User: The target is a DUSAM domain-containing protein from Myxococcaceae.

Target sequence: MPDQRDWDAVSDLDRDLRNGTALEITEELRDLLRRTAVDVAIPAAEAERALQREADAATLTTEVARRIREGSRRLSRALTESTRRQEAGDMNGARQALRDAQAVEVVPLYVDIAQIQLESLDGD

Starting nanobody, numbered sequentially: QVQLVESGGGLVQAGGSLRLSCAASRSLFRFFVIGWYRQAPGKQRELVADISSSGSTNYADSVKGRFTIARDNAKNTAYLQMNSLKPEDTAVYYCNAALGRDTEPGLWGQGTQVTVSS

Modelled complex:
């Protein structure tokens, strides 16, 4: 399971980049980006290539942060809609809201959370 | 299914303590960042404390050293221990569950009133 501290750190770095703060390429930053790129399904070889240049490392940071942000928003919206449909008695619709989000998701954690909730709706 | 229920509010004398609880659905609780927010009359809702899925905590400056947030994933419950309470801590306290600190908060509880008398 991804480390939430890692994801917070990469999101903070992306915010800093958008605000004009340059990345300092340290070994700690490289290790962070290696872990978080894998967390969001960026191939390890692609991440290693990006770490060769400061501009590419900045782009990698931004892409990792984007996948986290968009994925969490997409899944949160799907959970809200699924809950609304379940409360209205529409169990097939509740499942479909989760499957629709899962079908477009690339981040493994968010795919897994959707699956866990789908299995919970089928439990009993 | 991802409903949040707060409890533990009440009336307490200044200097006293309260423990708030936030219980949630067991299927997804472990993935959430759990936060406590408060809103005093005429003021905007403000973050008091949050705790990530990995246990990392964050506190508003006004409560550091007095409040402690904790989570028990086995019980799908988060707690806010509030010590050395002051009249300015009087507010409705809300539990929030979100999939990240930098996203729109997903789910809110109904709130529990905390009143601290002089």
């Amino acid at each position: 399971m991804p480390d939430q501290r890692d994801w917070d750190a990469v999101s903070d770095l992306d915010r800093d980049l958008r605000n004009g703060t340059a990345l300092e390429i340290t070994e700690e930053l490289r290790d962070l980006l290696r872990r978080t790129a894998v967390d969001v399904a960026i191939p390890a070889a692609e991440a290693e290539r990006a770490l060769q240049r400061e501009a590419d490392a900045a782009t990698l940071t931004t892409e990792v942060a984007r996948r986290i942000r968009e994925g969490s928003r997409r899944l949160s919206r799907a959970l809200t809609e699924s809950t609304r449909r379940q409360e209205a008695g529409d169990m097939n619709g509740a499942r479909q809201a989760l499957r629709d989000a899962q079908a477009v998701e690339v981040v493994p954690l968010y795919v897994d959370i959707a699956q866990i909730q789908l299995e919970s709706l089928d439990g009993d | 299914q991802v409903q949040l229920v707060e409890s533990g509010g009440g009336l307490v004398q200044a200097g006293g303590s309260l423990r708030l609880s936030c219980a949630a659905s067991r299927s997804l609780f472990r993935f959430f960042v759990i936060g406590w927010y408060r809103q005093a009359p005429g003021k905007q809702r403000e973050l008091v404390a949050d705790i990530s899925s990995s246990g990392s905590t964050n506190y508003a400056d006004s409560v550091k050293g007095r409040f402690t947030i904790a989570r028990d994933n086995a019980k799908n419950t988060a707690y806010l221990q509030m010590n050395s309470l002051k009249p300015e801590d009087t507010a409705v306290y809300y539990c929030n569950a979100a999939l990240g600190r930098d996203t729109e908060p997903g789910l809110w509880g109904q709130g529990t009133q905390v009143t601290v008398s002089s």

Model: All structures and changes in binding here are computed, and none is confirmed by measurement.

User: The first trial edits the binder from S to L at position 56 and T to I at 103. What happens?

Model: S56 in CDR2 has no steady contact, while T103 in CDR3 rests against target S72 and R73. Computed binding hardly changes, so the starting design remains the current lead. I103 meets the same residues and L56 only grazes target R5 and D8, so the added hydrocarbon seems to accomplish little.

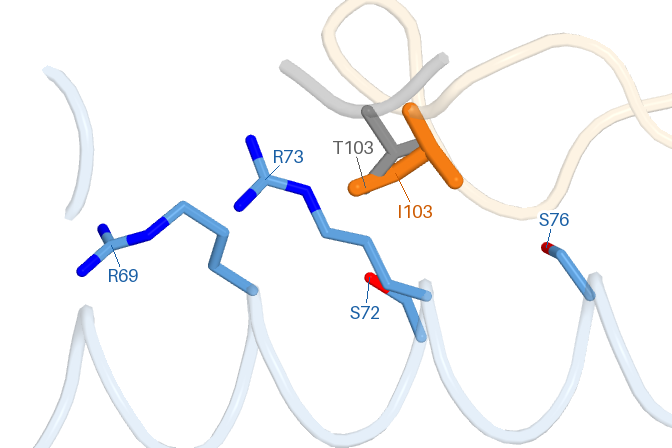
T to I at 103 beside target S72 and R73, with the old side chain gray, the new orange and target residues blue. Each close-up shows one of several predicted models, with close polar atoms joined by dashes; the text goes by what most predictions agree on, which may be fewer bonds.

User: What about F to Y at position 31 and S to F at 54?

Model: F31 in CDR1 sits on target M1, L109, I113 and I116; S54 in CDR2 brushes target Q4 and R5. The pair is strongly disfavored by the calculation. No reliable bound arrangement emerges. A hydroxyl may suit that hydrophobic patch poorly, or a ring at 54 may be too bulky.

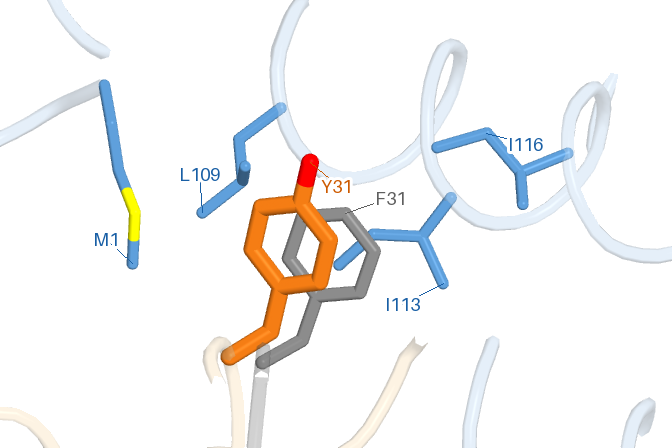
F to Y at 31, with target M1, L109, I113 and I116.

User: And D to Q at position 102 with T to V at 103?

Model: D102 grazes target S11, and T103 lies against target S72 and R73. Computed binding goes up, making this the current lead. Q102 has no steady contact, while V103 keeps its neighbors. Replacing a hydroxyl with a methyl may improve packing, though removing the charge at 102 could also matter.

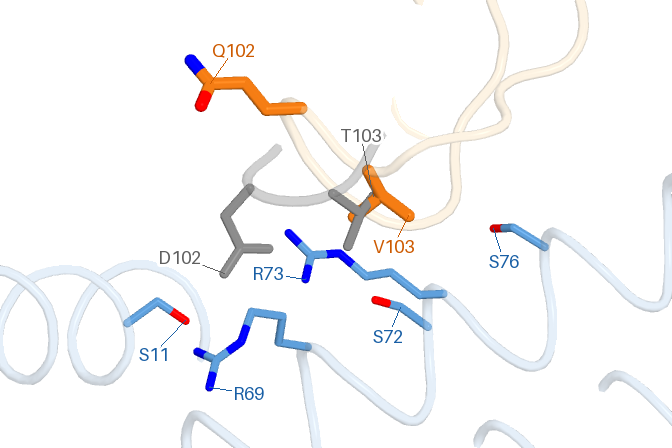
D to Q at 102 and T to V at 103, with target S11, S72 and R73.

User: How do S to T at position 52 and L to F at 99 fare?

Model: S52 skims target Q4, and L99 in CDR3 contacts target S72, L75 and S76. The prediction is about level, so neither edit is kept. T52 meets target Q4 and R5, and F99 meets target L75, Y110 and I113. Binder D50 gains a salt bridge to target R5, but binder R101 loses its bridge to target D8, suggesting an even trade.

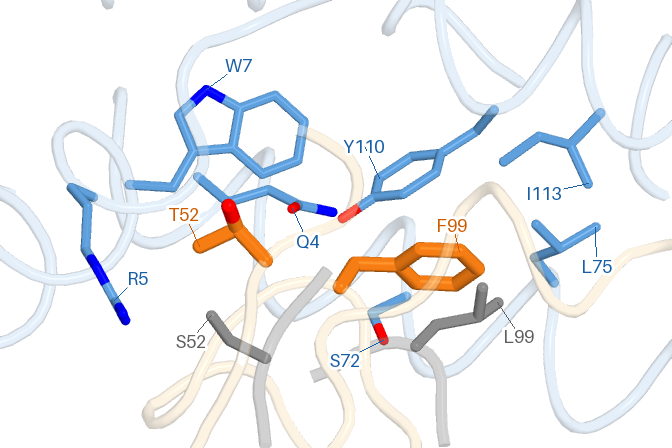
S to T at 52 and L to F at 99, with target Q4, R5, L75, Y110 and I113.

User: What about S to F at position 54 with P to W at 105?

Model: S54 lightly touches target Q4 and R5, as P105 does target S76, R77 and T80. This variant is much less likely to bind, by the model. F54 lies on target D3 and Q4, and W105 on target S76 and L79. Despite these contacts, a ring may suit the polar surface near 54 badly, or CDR3 may need proline's rigidity.

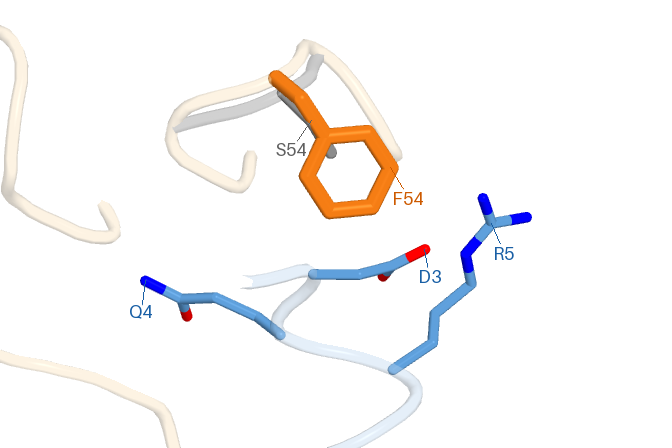
S to F at 54 near target D3, Q4 and R5, with the old binder laid onto the new pose.

User: Suppose we change L to G at position 28 and P to G at 105.

Model: L28 in CDR1 covers target I113, I116 and Q117; P105 only skirts the target. The pair comes out far behind in the prediction. Both glycines make slight contact, and although hydrogen bonds form elsewhere, binder R101 loses its bridge to target D8. Loosening both loops together may be costly.

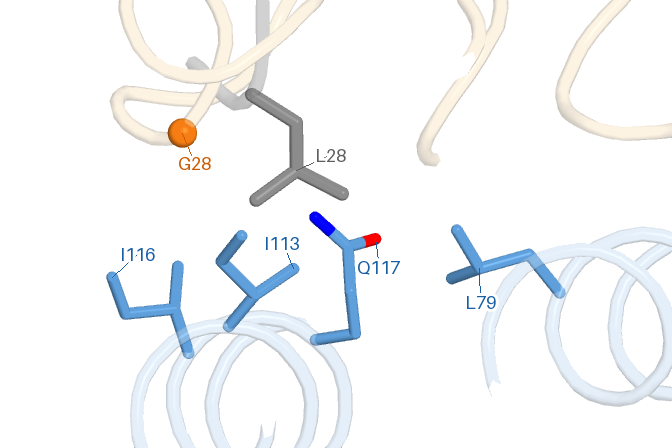
L to G at 28, with target I113, I116 and Q117.

User: And F to L at position 31 with L to H at 99?

Model: F31 occupies the target's patch around L109 and I113, and L99 rests on target S72, L75 and S76. Computed binding goes down sharply, with no dependable complex. Shrinking one hydrophobic side chain and making the other polar probably undermines the packing.

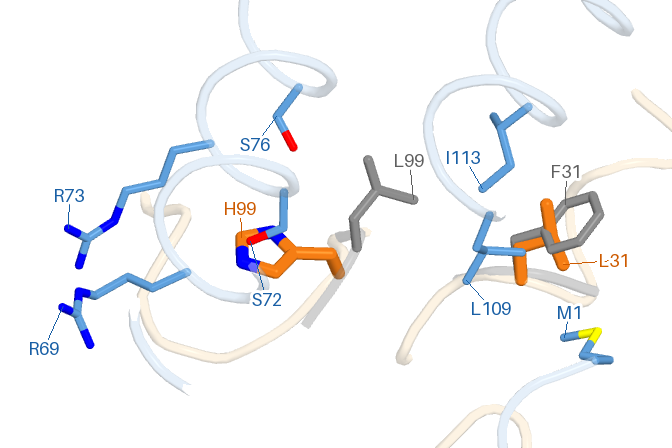
F to L at 31 and L to H at 99 near target I113 and S76, with the variant laid onto the earlier design's pose.

User: What do A to S at position 98 and V to T at 103 do?

Model: A98 has no steady contact, while V103 touches target S72 and R73. The edits are expected to reduce affinity and are dropped. S98 stays off the target, T103 retains only target S72, and binder L99 loses target L75. Despite new polar contacts elsewhere, this fits a preference for valine over threonine, though S98 may contribute.

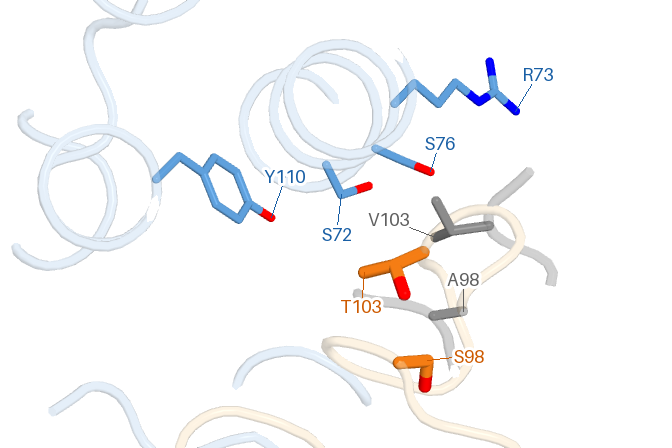
A to S at 98 and V to T at 103, with target S72, R73 and Y110.

User: How about L to R at position 28 and S to V at 52?

Model: L28 lies on target I113, I116 and Q117, and S52 grazes target Q4. The calculation heavily disfavors the pair and finds no convincing pose. A long, charged side chain may fit poorly beside those isoleucines, but V52 could be responsible instead.

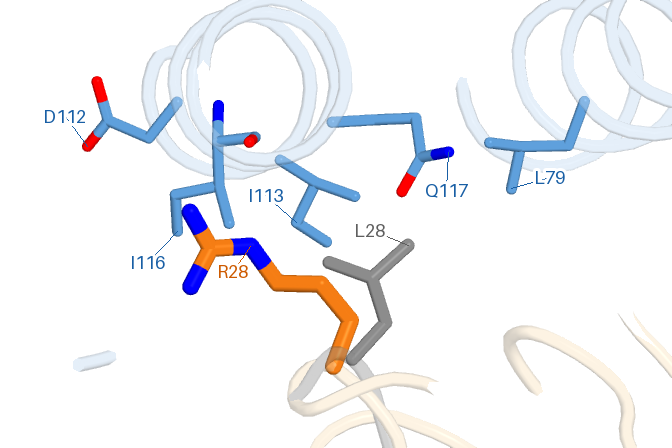
L to R at 28 near target I113, I116 and Q117, with the variant laid onto the earlier design's pose.

User: What about L to G at position 28 with G to F at 106?

Model: L28 covers that same target surface, while G106 in CDR3 has no steady contact. This comes out far ahead in the prediction and becomes the current lead. The binder shifts: F106 settles on target L79 and T80, and G28 merely brushes target I116 and Q117. Hydrogen bonds form from binder R26 to target T83, and from binder S27 to target Q117 and S120. The ring probably supplies a hydrophobic anchor while glycine lets CDR1 resettle. Given its earlier showing, G28's effect may depend on its partner edit.

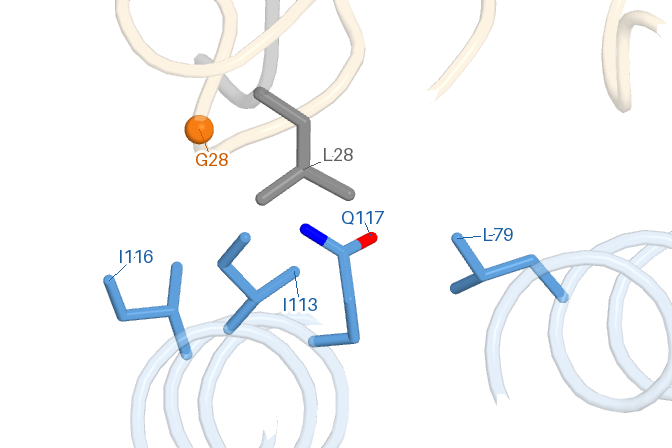
L to G at 28, with target L79, I116 and Q117.

User: And S to T at position 53 with L to V at 107?

Model: S53 skims target Q4, and L107 skims target T83. Computed binding goes down. T53 adds little, V107 loses contact, and binder R26 trades its hydrogen bonds to target T83 and Q117 for target S120. Leucine at 107 may help hold that arrangement.

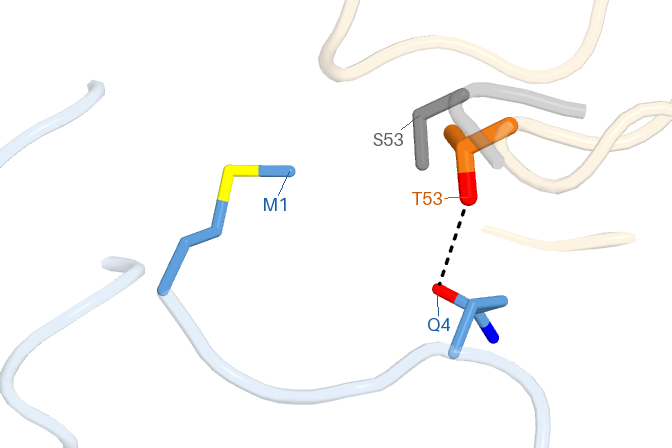
S to T at 53, with target M1 and Q4.

User: What happens with V to I at position 33 and S to R at 53?

Model: V33 makes no steady contact, and S53 only grazes target Q4. The edits are expected to enhance affinity, so both join the current lead. I33 brushes target Q4. R53 lies along target M1 and Q4, hydrogen bonding to Q4 and the P2 backbone, while binder S54 gains bonds to target D3 and the Q4 backbone. Arginine's reach and hydrogen-bond donors plausibly organize this network, though its effect is not isolated.

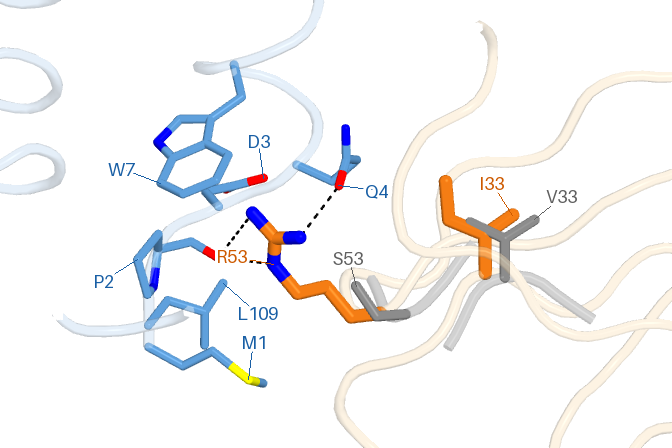
V to I at 33 and S to R at 53, with target M1, P2, D3 and Q4.

User: How about R to Y at position 53 and V to T at 103?

Model: R53 grips target M1, P2 and Q4; V103 touches target S72 and R73. The model finds binding far less likely. Y53 keeps target M1 and P2 but loses Q4, and binder S54 releases target D3. T103 hydrogen bonds to target S72, apparently too little to offset the thinner CDR2 network.

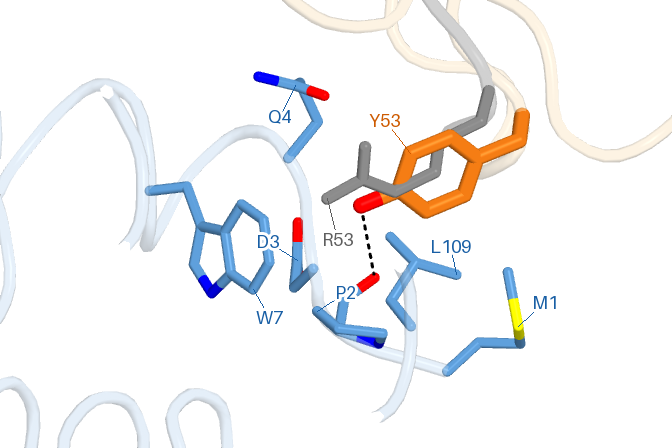
R to Y at 53, with target M1, P2, D3 and Q4.

User: And R to Y at position 30 with S to K at 54?

Model: R30 brushes target M1 and I116, while S54 hydrogen bonds to target D3, Q4 and R5. Computed binding falls steeply. Y30 rests on target M1, and K54 contacts target D3 and bonds to the M1 backbone. Lysine may be too long to reproduce serine's close bonds.

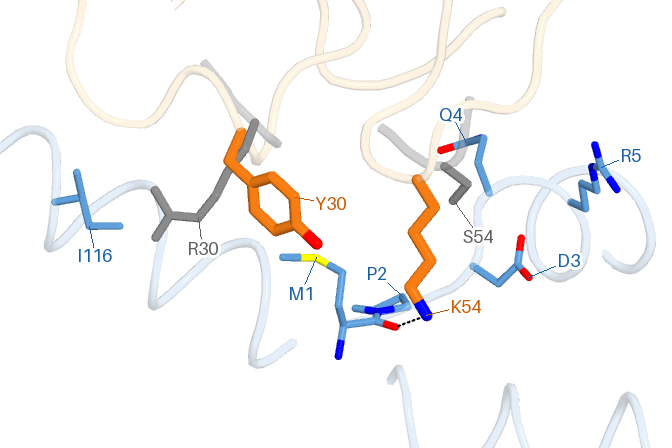
R to Y at 30 and S to K at 54, with target M1, D3, Q4 and R5.

User: What about S to N at position 54 and F to Y at 106?

Model: S54 bonds to target D3, Q4 and R5, and F106 sits on target L79. The pair lands well behind in the prediction. N54 keeps only the hydrogen bond to the target's Q4 backbone. Y106 contacts target L79 and T80 and bonds to T83, but binder L99 loses target L79 and binder E104 loses its backbone bond to target S76. Even modest enlargements seem to disturb the fit.

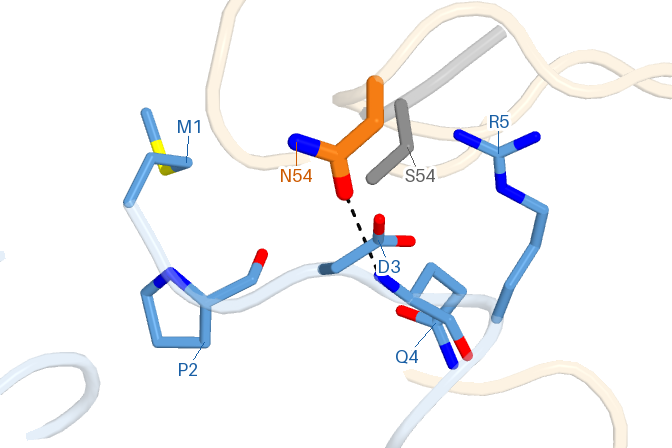
S to N at 54, with target D3, Q4 and R5.

User: How do V to I at position 103 and F to W at 106 fare?

Model: V103 rests on target S72 and R73, and F106 on target L79. The calculation disfavors the pair. Both replacements keep those partners, but binder L99 loses target L79, perhaps because the larger side chains nudge CDR3.

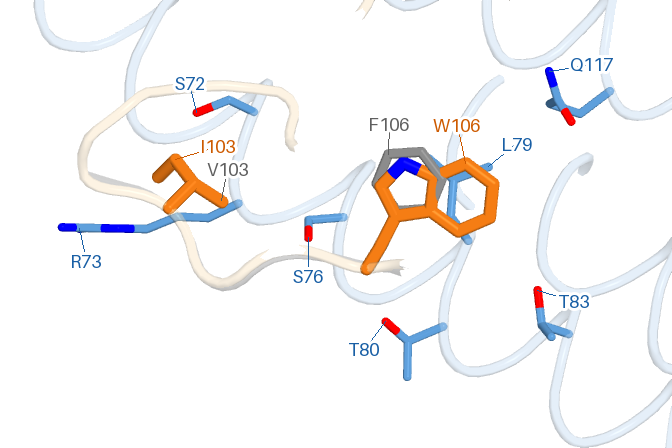
V to I at 103 and F to W at 106, with target S72, R73 and L79.

User: And S to Q at position 27 with F to Q at 106?

Model: S27 hydrogen bonds to target Q117 and S120, and F106 covers target L79. Computed binding drops greatly, and no credible pose appears. Glutamine is probably too long at 27, too polar at 106, or both.

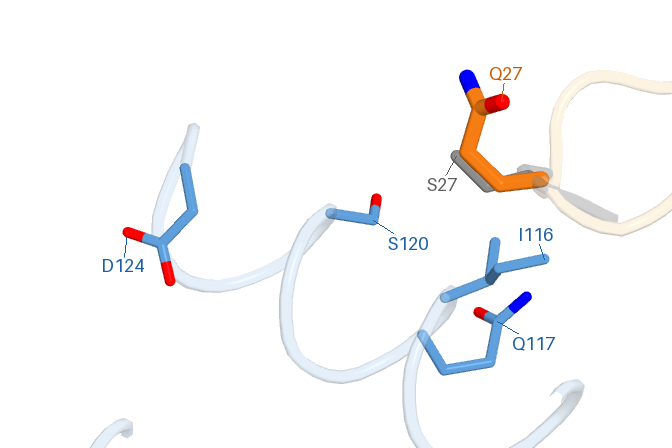
S to Q at 27, with target I116, Q117 and S120.

User: Which design is best overall, and what does this target want?

Model: The current lead, far ahead of the start in the prediction, carries G28, I33, R53, Q102, V103 and F106.

Its sequence is: QVQLVESGGGLVQAGGSLRLSCAASRSGFRFFIIGWYRQAPGKQRELVADISRSGSTNYADSVKGRFTIARDNAKNTAYLQMNSLKPEDTAVYYCNAALGRQVEPFLWGQGTQVTVSS

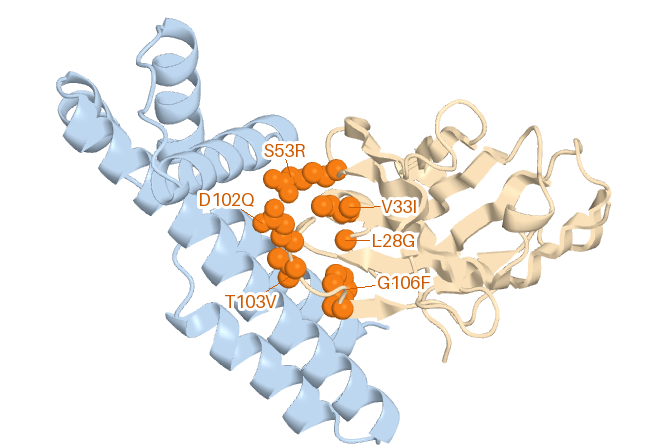
The final complex, with the target pale blue, the binder pale orange and side chains that differ from the start as orange spheres.

The predictions favor hydrophobic anchors of moderate size: binder F31 on target M1, L109, I113 and I116, binder L99 on target L75 and L79, binder F106 on target L79, and binder V103 against target S72 and R73. Around these they favor polar contacts: binder R53 and a small S54 at the target's N-terminus, binder R26 and S27 at target T83, Q117 and S120, and binder R101 paired with target D8.

They disfavor variants that enlarge S54, replace P105, swap F106 for a larger or more polar residue, or put polar groups at 31 or 99. Because edits come in pairs, these single-position preferences remain inferences.